# Substitutions in a helical minibinder against lysozyme

Target, lysozyme: MPPGELRMGDLGLDLIRHFEGFESEAYQDSVGVWTIGYGHTSNVRSGMVVTDGEAAQLLRGDVRDSAVAVQRRVEVPMLQQEFDALVSWTFNLGQGNLKASTLLKELNAGEHGKVPNEMRRWTRAGGEILDGLVRRRNSEANLWATGELKFDA

Starting binder, 91 residues: MTDEEIARFLRSLPVSAEDLDKAARSLAFGLEPGLDLNNLRRILRMQIGSSEDQRPLIAFVLEAFERGKDDPAEGERVIRILREEARRKRQ

The site spans a polar patch of the target around Glu20, Tyr27 and Asp29, and a more hydrophobic surface around Leu93, Leu130 and Leu133. The binder's helix 3 reaches both, with helix 2 on the hydrophobic side and helix 4 on the polar side.

All structures and binding changes here are computed from modelled interfaces, and none is measured. Each design is built on the best one so far, the reference, and compared with it.

## I81V

Binder Ile81, in helix 5, makes no lasting contact with the target. Computed binding is essentially unchanged with valine, which also stays clear of the interface. The starting design remains the reference.

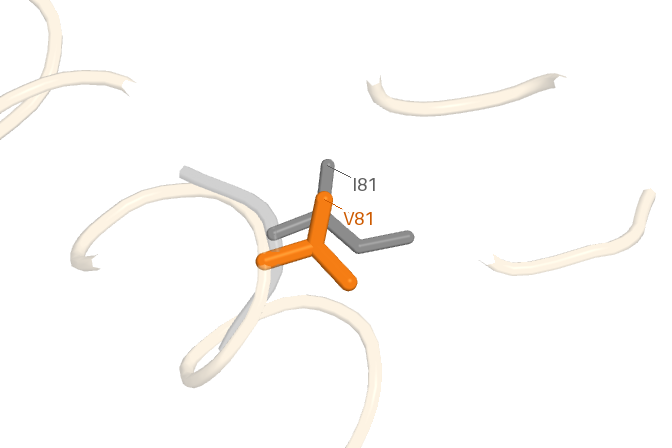
I81V, with the old side chain gray and the new one orange; target residues, blue in close-ups, are too distant to appear here. Only one of the repeated predictions is pictured each time, with dashes for its possible hydrogen bonds; the text follows the consensus of the predictions, so the two can differ.

## N39T

Binder Asn39, in helix 3, hydrogen bonds to the backbone of target Phe91. Threonine brings a large predicted loss and is dropped. It rests against target Leu93 without making that bond, and binder Arg25 loses its bond to the backbone of target Ile129. A side chain branched at the beta carbon may fit poorly here.

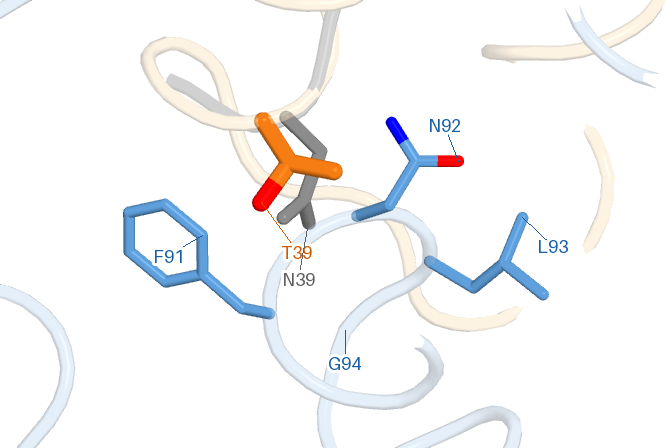
N39T beside target Phe91, Asn92, Leu93 and Gly94.

## A59V

In helix 4, binder Ala59 touches target Ser30 and shares a main-chain hydrogen bond with target Asp29. Valine is expected to hurt, so alanine stays. It touches both residues but loses the bond, probably because its bulk holds the backbones apart.

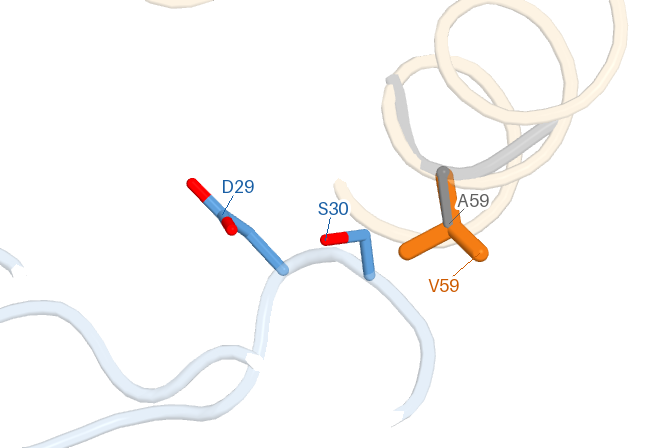
A59V with target Asp29 and Ser30.

## R45Y

Binder Arg45, in helix 3, hydrogen bonds to the target's Tyr27 and to the backbone of its Glu20 and Gly21. Computed binding goes down, and the reference stands. Tyrosine holds on to Tyr27 alone, suggesting that a rigid ring cannot replace a flexible guanidinium donor reaching toward Glu20.

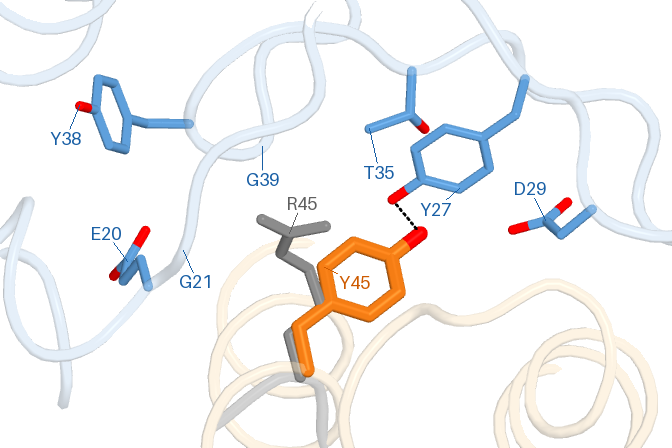
R45Y among target residues including Glu20, Gly21 and Tyr27.

## R25V

From helix 2, binder Arg25 lies against the target's Glu128 and Leu130, forming a salt bridge with Glu128 and a hydrogen bond to the neighbouring Ile129 backbone. The substitution gives a predicted gain and becomes the reference.

Valine keeps the packing and gives up the polar links. Meanwhile binder Arg45 trades its hydrogen bonds to target Tyr27 and the Glu20 backbone for a salt bridge with Glu20. A compact nonpolar group may suit the Leu130 surface, though the contacts leave the cause uncertain.

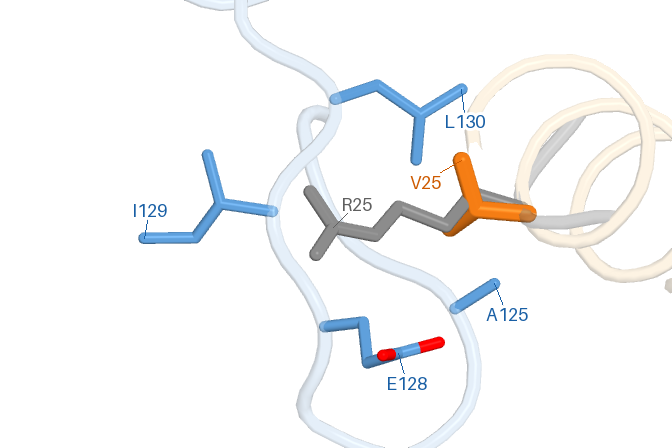
R25V with target Ala125, Glu128, Ile129 and Leu130.

## D53A

Binder Asp53, in helix 4, has no persistent partner on the target. Predicted binding holds about level. Alanine finds no partner either, so this charge seems unimportant to the interface, and the substitution is not kept.

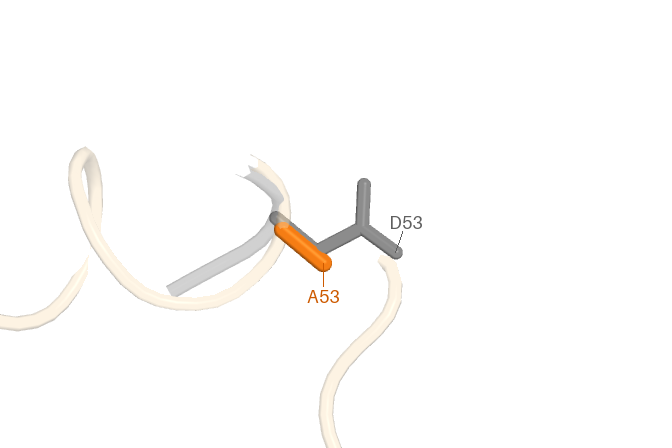
D53A, with no target residue near enough to draw.

## R41E

Binder Arg41, in helix 3, forms a salt bridge with target Asp29 and leans on target Val33. Reversing the charge is expected to hurt, and arginine is retained.

Glutamate only grazes target Tyr27. Binder Ile58 and Ala59 lose their links to Asp29, and binder Arg42 its bridge to target Asp62, while helix 2 gains contacts with target Trp122 and Gly126. Repulsion from Asp29 plausibly shifts the binder.

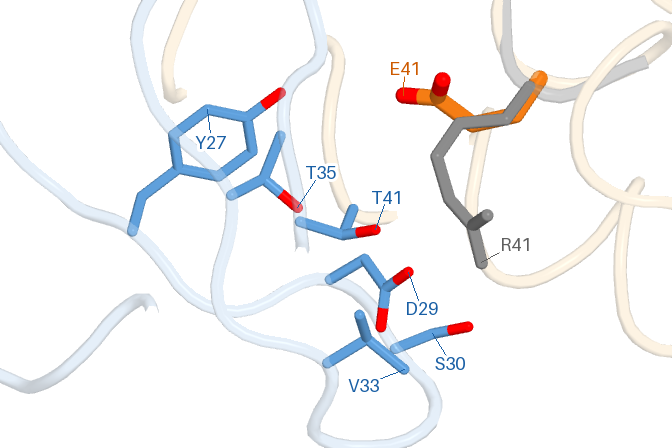
R41E near target Tyr27, Asp29, Ser30 and Val33.

## N39H

Histidine now replaces binder Asn39, the partner of target Phe91's backbone. Computed binding scarcely moves, so asparagine stays. The ring sits against target Gly94 without the Phe91 bond, and binder Arg45 regains its hydrogen bonds to target Glu20 and Tyr27. Losing the Phe91 bond therefore seems insufficient to explain the threonine result.

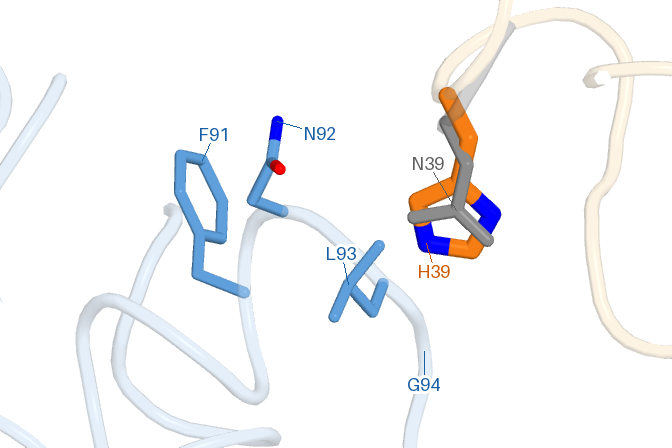
N39H alongside target Phe91 through Gly94.

## Q47E

Binder Gln47, in helix 3, contacts target Leu130 and hydrogen bonds to the backbone of target Gly132. Computed binding goes up, and Q47E joins R25V in the reference.

Glutamate keeps those contacts, settles against Gly132 and also bonds to the backbone of target Leu133. These residues lie at the start of a target helix, where exposed NH groups likely favor a carboxylate. Binder Arg45 also recovers its hydrogen bonds to target Glu20 and Tyr27, while binder Leu35 leaves target Leu93.

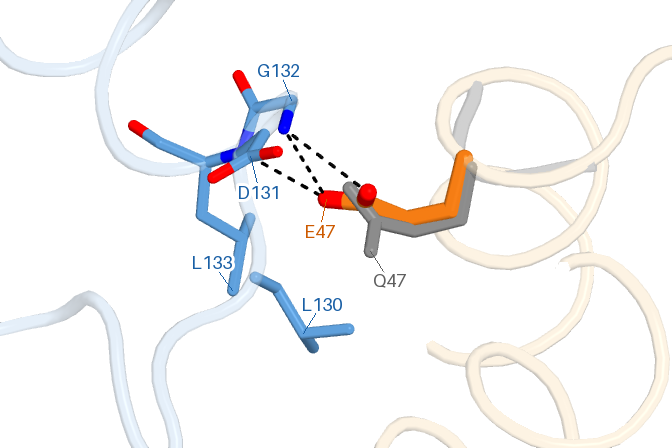
Q47E with target Leu130, Asp131, Gly132 and Leu133.

## I58Y

Binder Ile58, in helix 4, rests against target Asp29. The predicted loss with tyrosine is large, and the design is set aside. The ring still meets Asp29, but binder Ala59 loses its main-chain bond there, binder Arg45 its bridge to target Glu20, and binder Ile43 its contact with target Leu133. The bulkier side chain probably displaces the binder, at a cost that new contacts with target Ser30 and Leu93 do not repay.

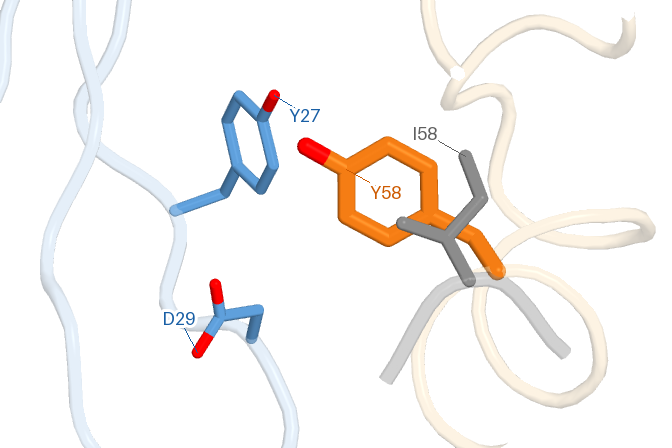
I58Y next to target Tyr27 and Asp29.

## R45L

In the current reference, binder Arg45 holds target Glu20 by both side chain and backbone, and hydrogen bonds to target Tyr27. Leucine is expected to hurt and is not adopted. It merely brushes target Tyr27 and Gly39, and binder Ile43 slips off target Leu133. The missing polar bonds are the likely cause.

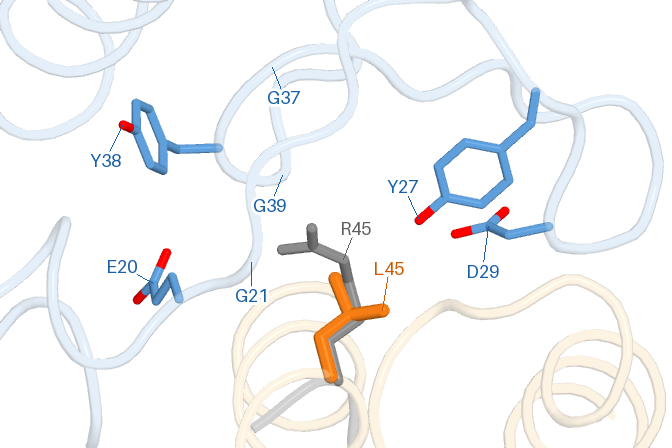
R45L with target Glu20, Tyr27, Gly39 and their neighbours.

## R45M

Methionine, longer and more flexible than leucine, replaces the same arginine linking target Glu20 and Tyr27. This too is a predicted loss, leaving the reference unchanged. Methionine only skims target Tyr27 and Gly39, and binder Ser50 loses its bond to target Glu23. Length apparently cannot stand in for charge and hydrogen bonding, as tyrosine, leucine and methionine all give up Glu20.

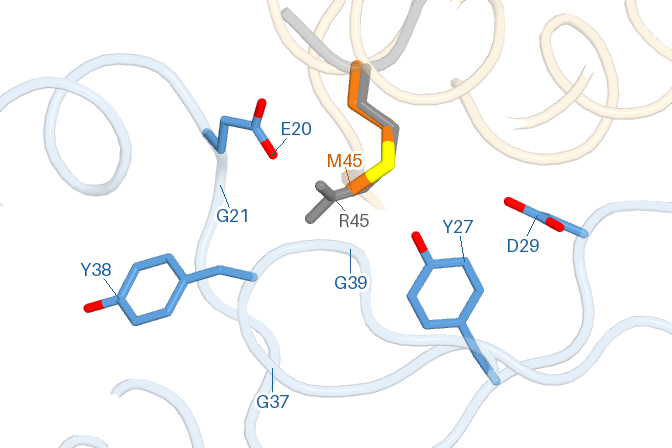
R45M amid target residues including Glu20, Tyr27 and Gly39.

## N39V

Valine removes the amide through which binder Asn39 reaches target Phe91. Computed binding goes down sharply, and the design is discarded. Like threonine, valine lies against target Leu93, and here binder Ala59 also loses its bond to target Asp29. Since the larger histidine is tolerated, beta branching looks like the problem, perhaps through crowding or a poorer fit in the helix.

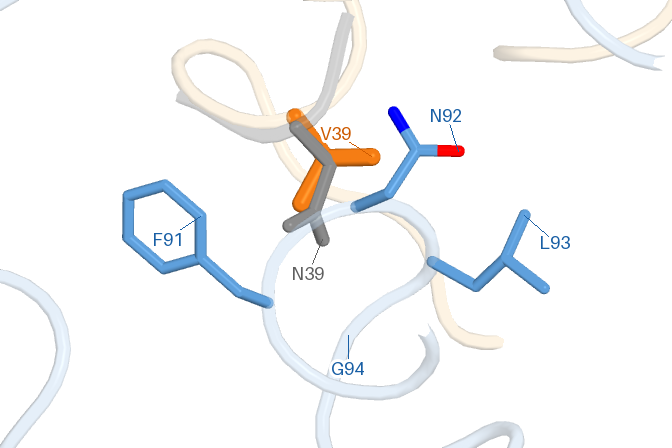
N39V beside target Phe91, Asn92, Leu93 and Gly94.

## R42Y

Binder Arg42, in helix 3, nestles among the target's Glu20, Gly39 and Phe91. It forms salt bridges with target Glu20 and Asp62 and bonds to the backbone of target Tyr38 and Gly39. Tyrosine is expected to hurt badly, so arginine stays.

The ring preserves the packing and backbone bonds, but the salt bridges vanish, as does binder Ile43's contact with target Leu133. This acidic pocket appears to need a positive charge as well as a good fit.

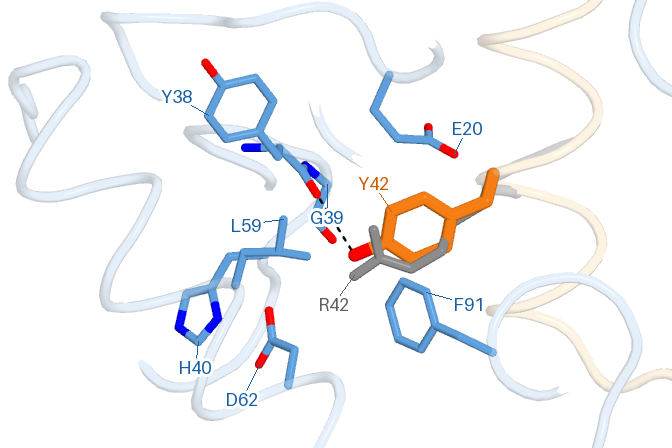
R42Y with target Glu20, Tyr38, Gly39, Asp62 and Phe91.

## A59L

Leucine replaces binder Ala59, whose main chain bonds to that of target Asp29. A large predicted loss follows, and the reference holds. Leucine contacts target Asp29 and Ser30 but, like valine, forfeits the bond. There seems to be little room here for more than a methyl group.

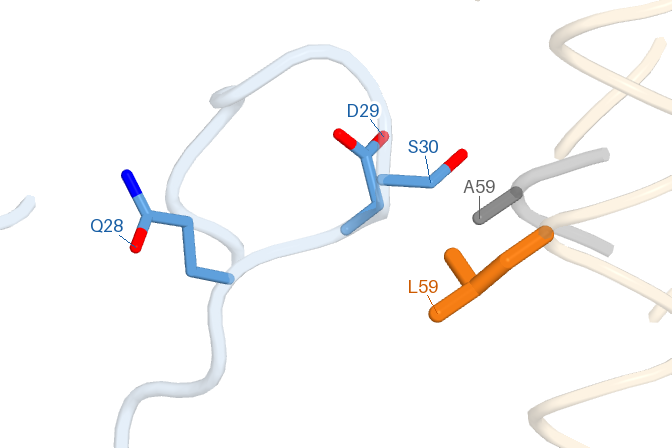
A59L against target Gln28, Asp29 and Ser30.

## S26A/P33K

Both substitutions lie in the binder's helix 2, where Ser26 lightly touches target Leu130 and Pro33 just reaches target Asn97. Together they give a predicted gain, and both are kept.

Ala26 now sits against Leu130, while Lys33 makes a backbone hydrogen bond with Asn97 and lies along target Trp122. Binder Phe29 gains contact with target Trp122 and Thr123, and binder Glu32 with target Ala125. Both new residues favor helices and may seat this one better, but neither is tested alone, so their shares are unknown.

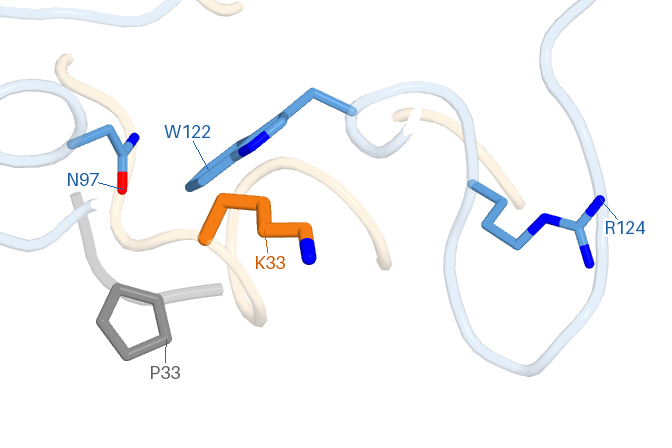
P33K with target Asn97, Trp122 and Arg124.

## The final design: R25V/S26A/P33K/Q47E

The best design overall, a large predicted gain over the start, is: MTDEEIARFLRSLPVSAEDLDKAAVALAFGLEKGLDLNNLRRILRMEIGSSEDQRPLIAFVLEAFERGKDDPAEGERVIRILREEARRKRQ

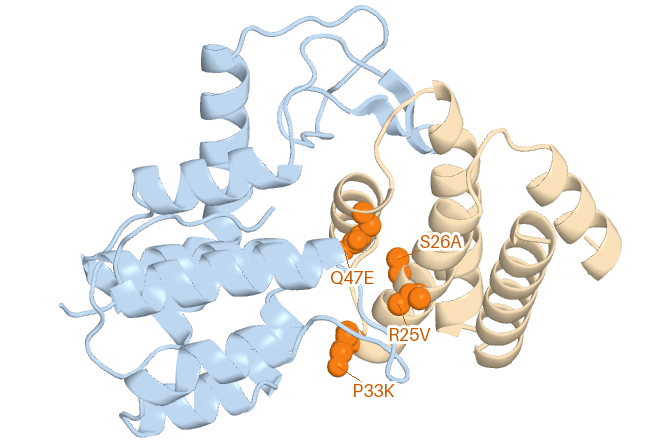
The final complex, with lysozyme pale blue, the binder pale orange and side chains that differ from the start as orange spheres.

## What this lysozyme wants from a binder

The predictions favor arginines on helix 3 facing the target's acids: binder Arg42 at Glu20 and Asp62, binder Arg45 at Glu20, and binder Arg41 at Asp29. Charge preference is local, however. Binder position 47 does better with glutamate facing the backbone of target Gly132 and Leu133, and position 25 with valine despite a lost salt bridge.

On the hydrophobic side, the favored design sets small nonpolar residues at binder positions 25 and 26 against target Leu130, with binder Lys33 along target Trp122, although Ala26 and Lys33 are supported only as a pair. Binder Phe29 and Met46 cover the surface around target Leu133 in the models, but neither is varied.

The predictions argue against removing the helix 3 arginines at 41, 42 and 45, against beta branching at binder position 39, where asparagine or histidine serves, and against enlarging binder Ile58 or Ala59, where helix 4 runs close to target Asp29.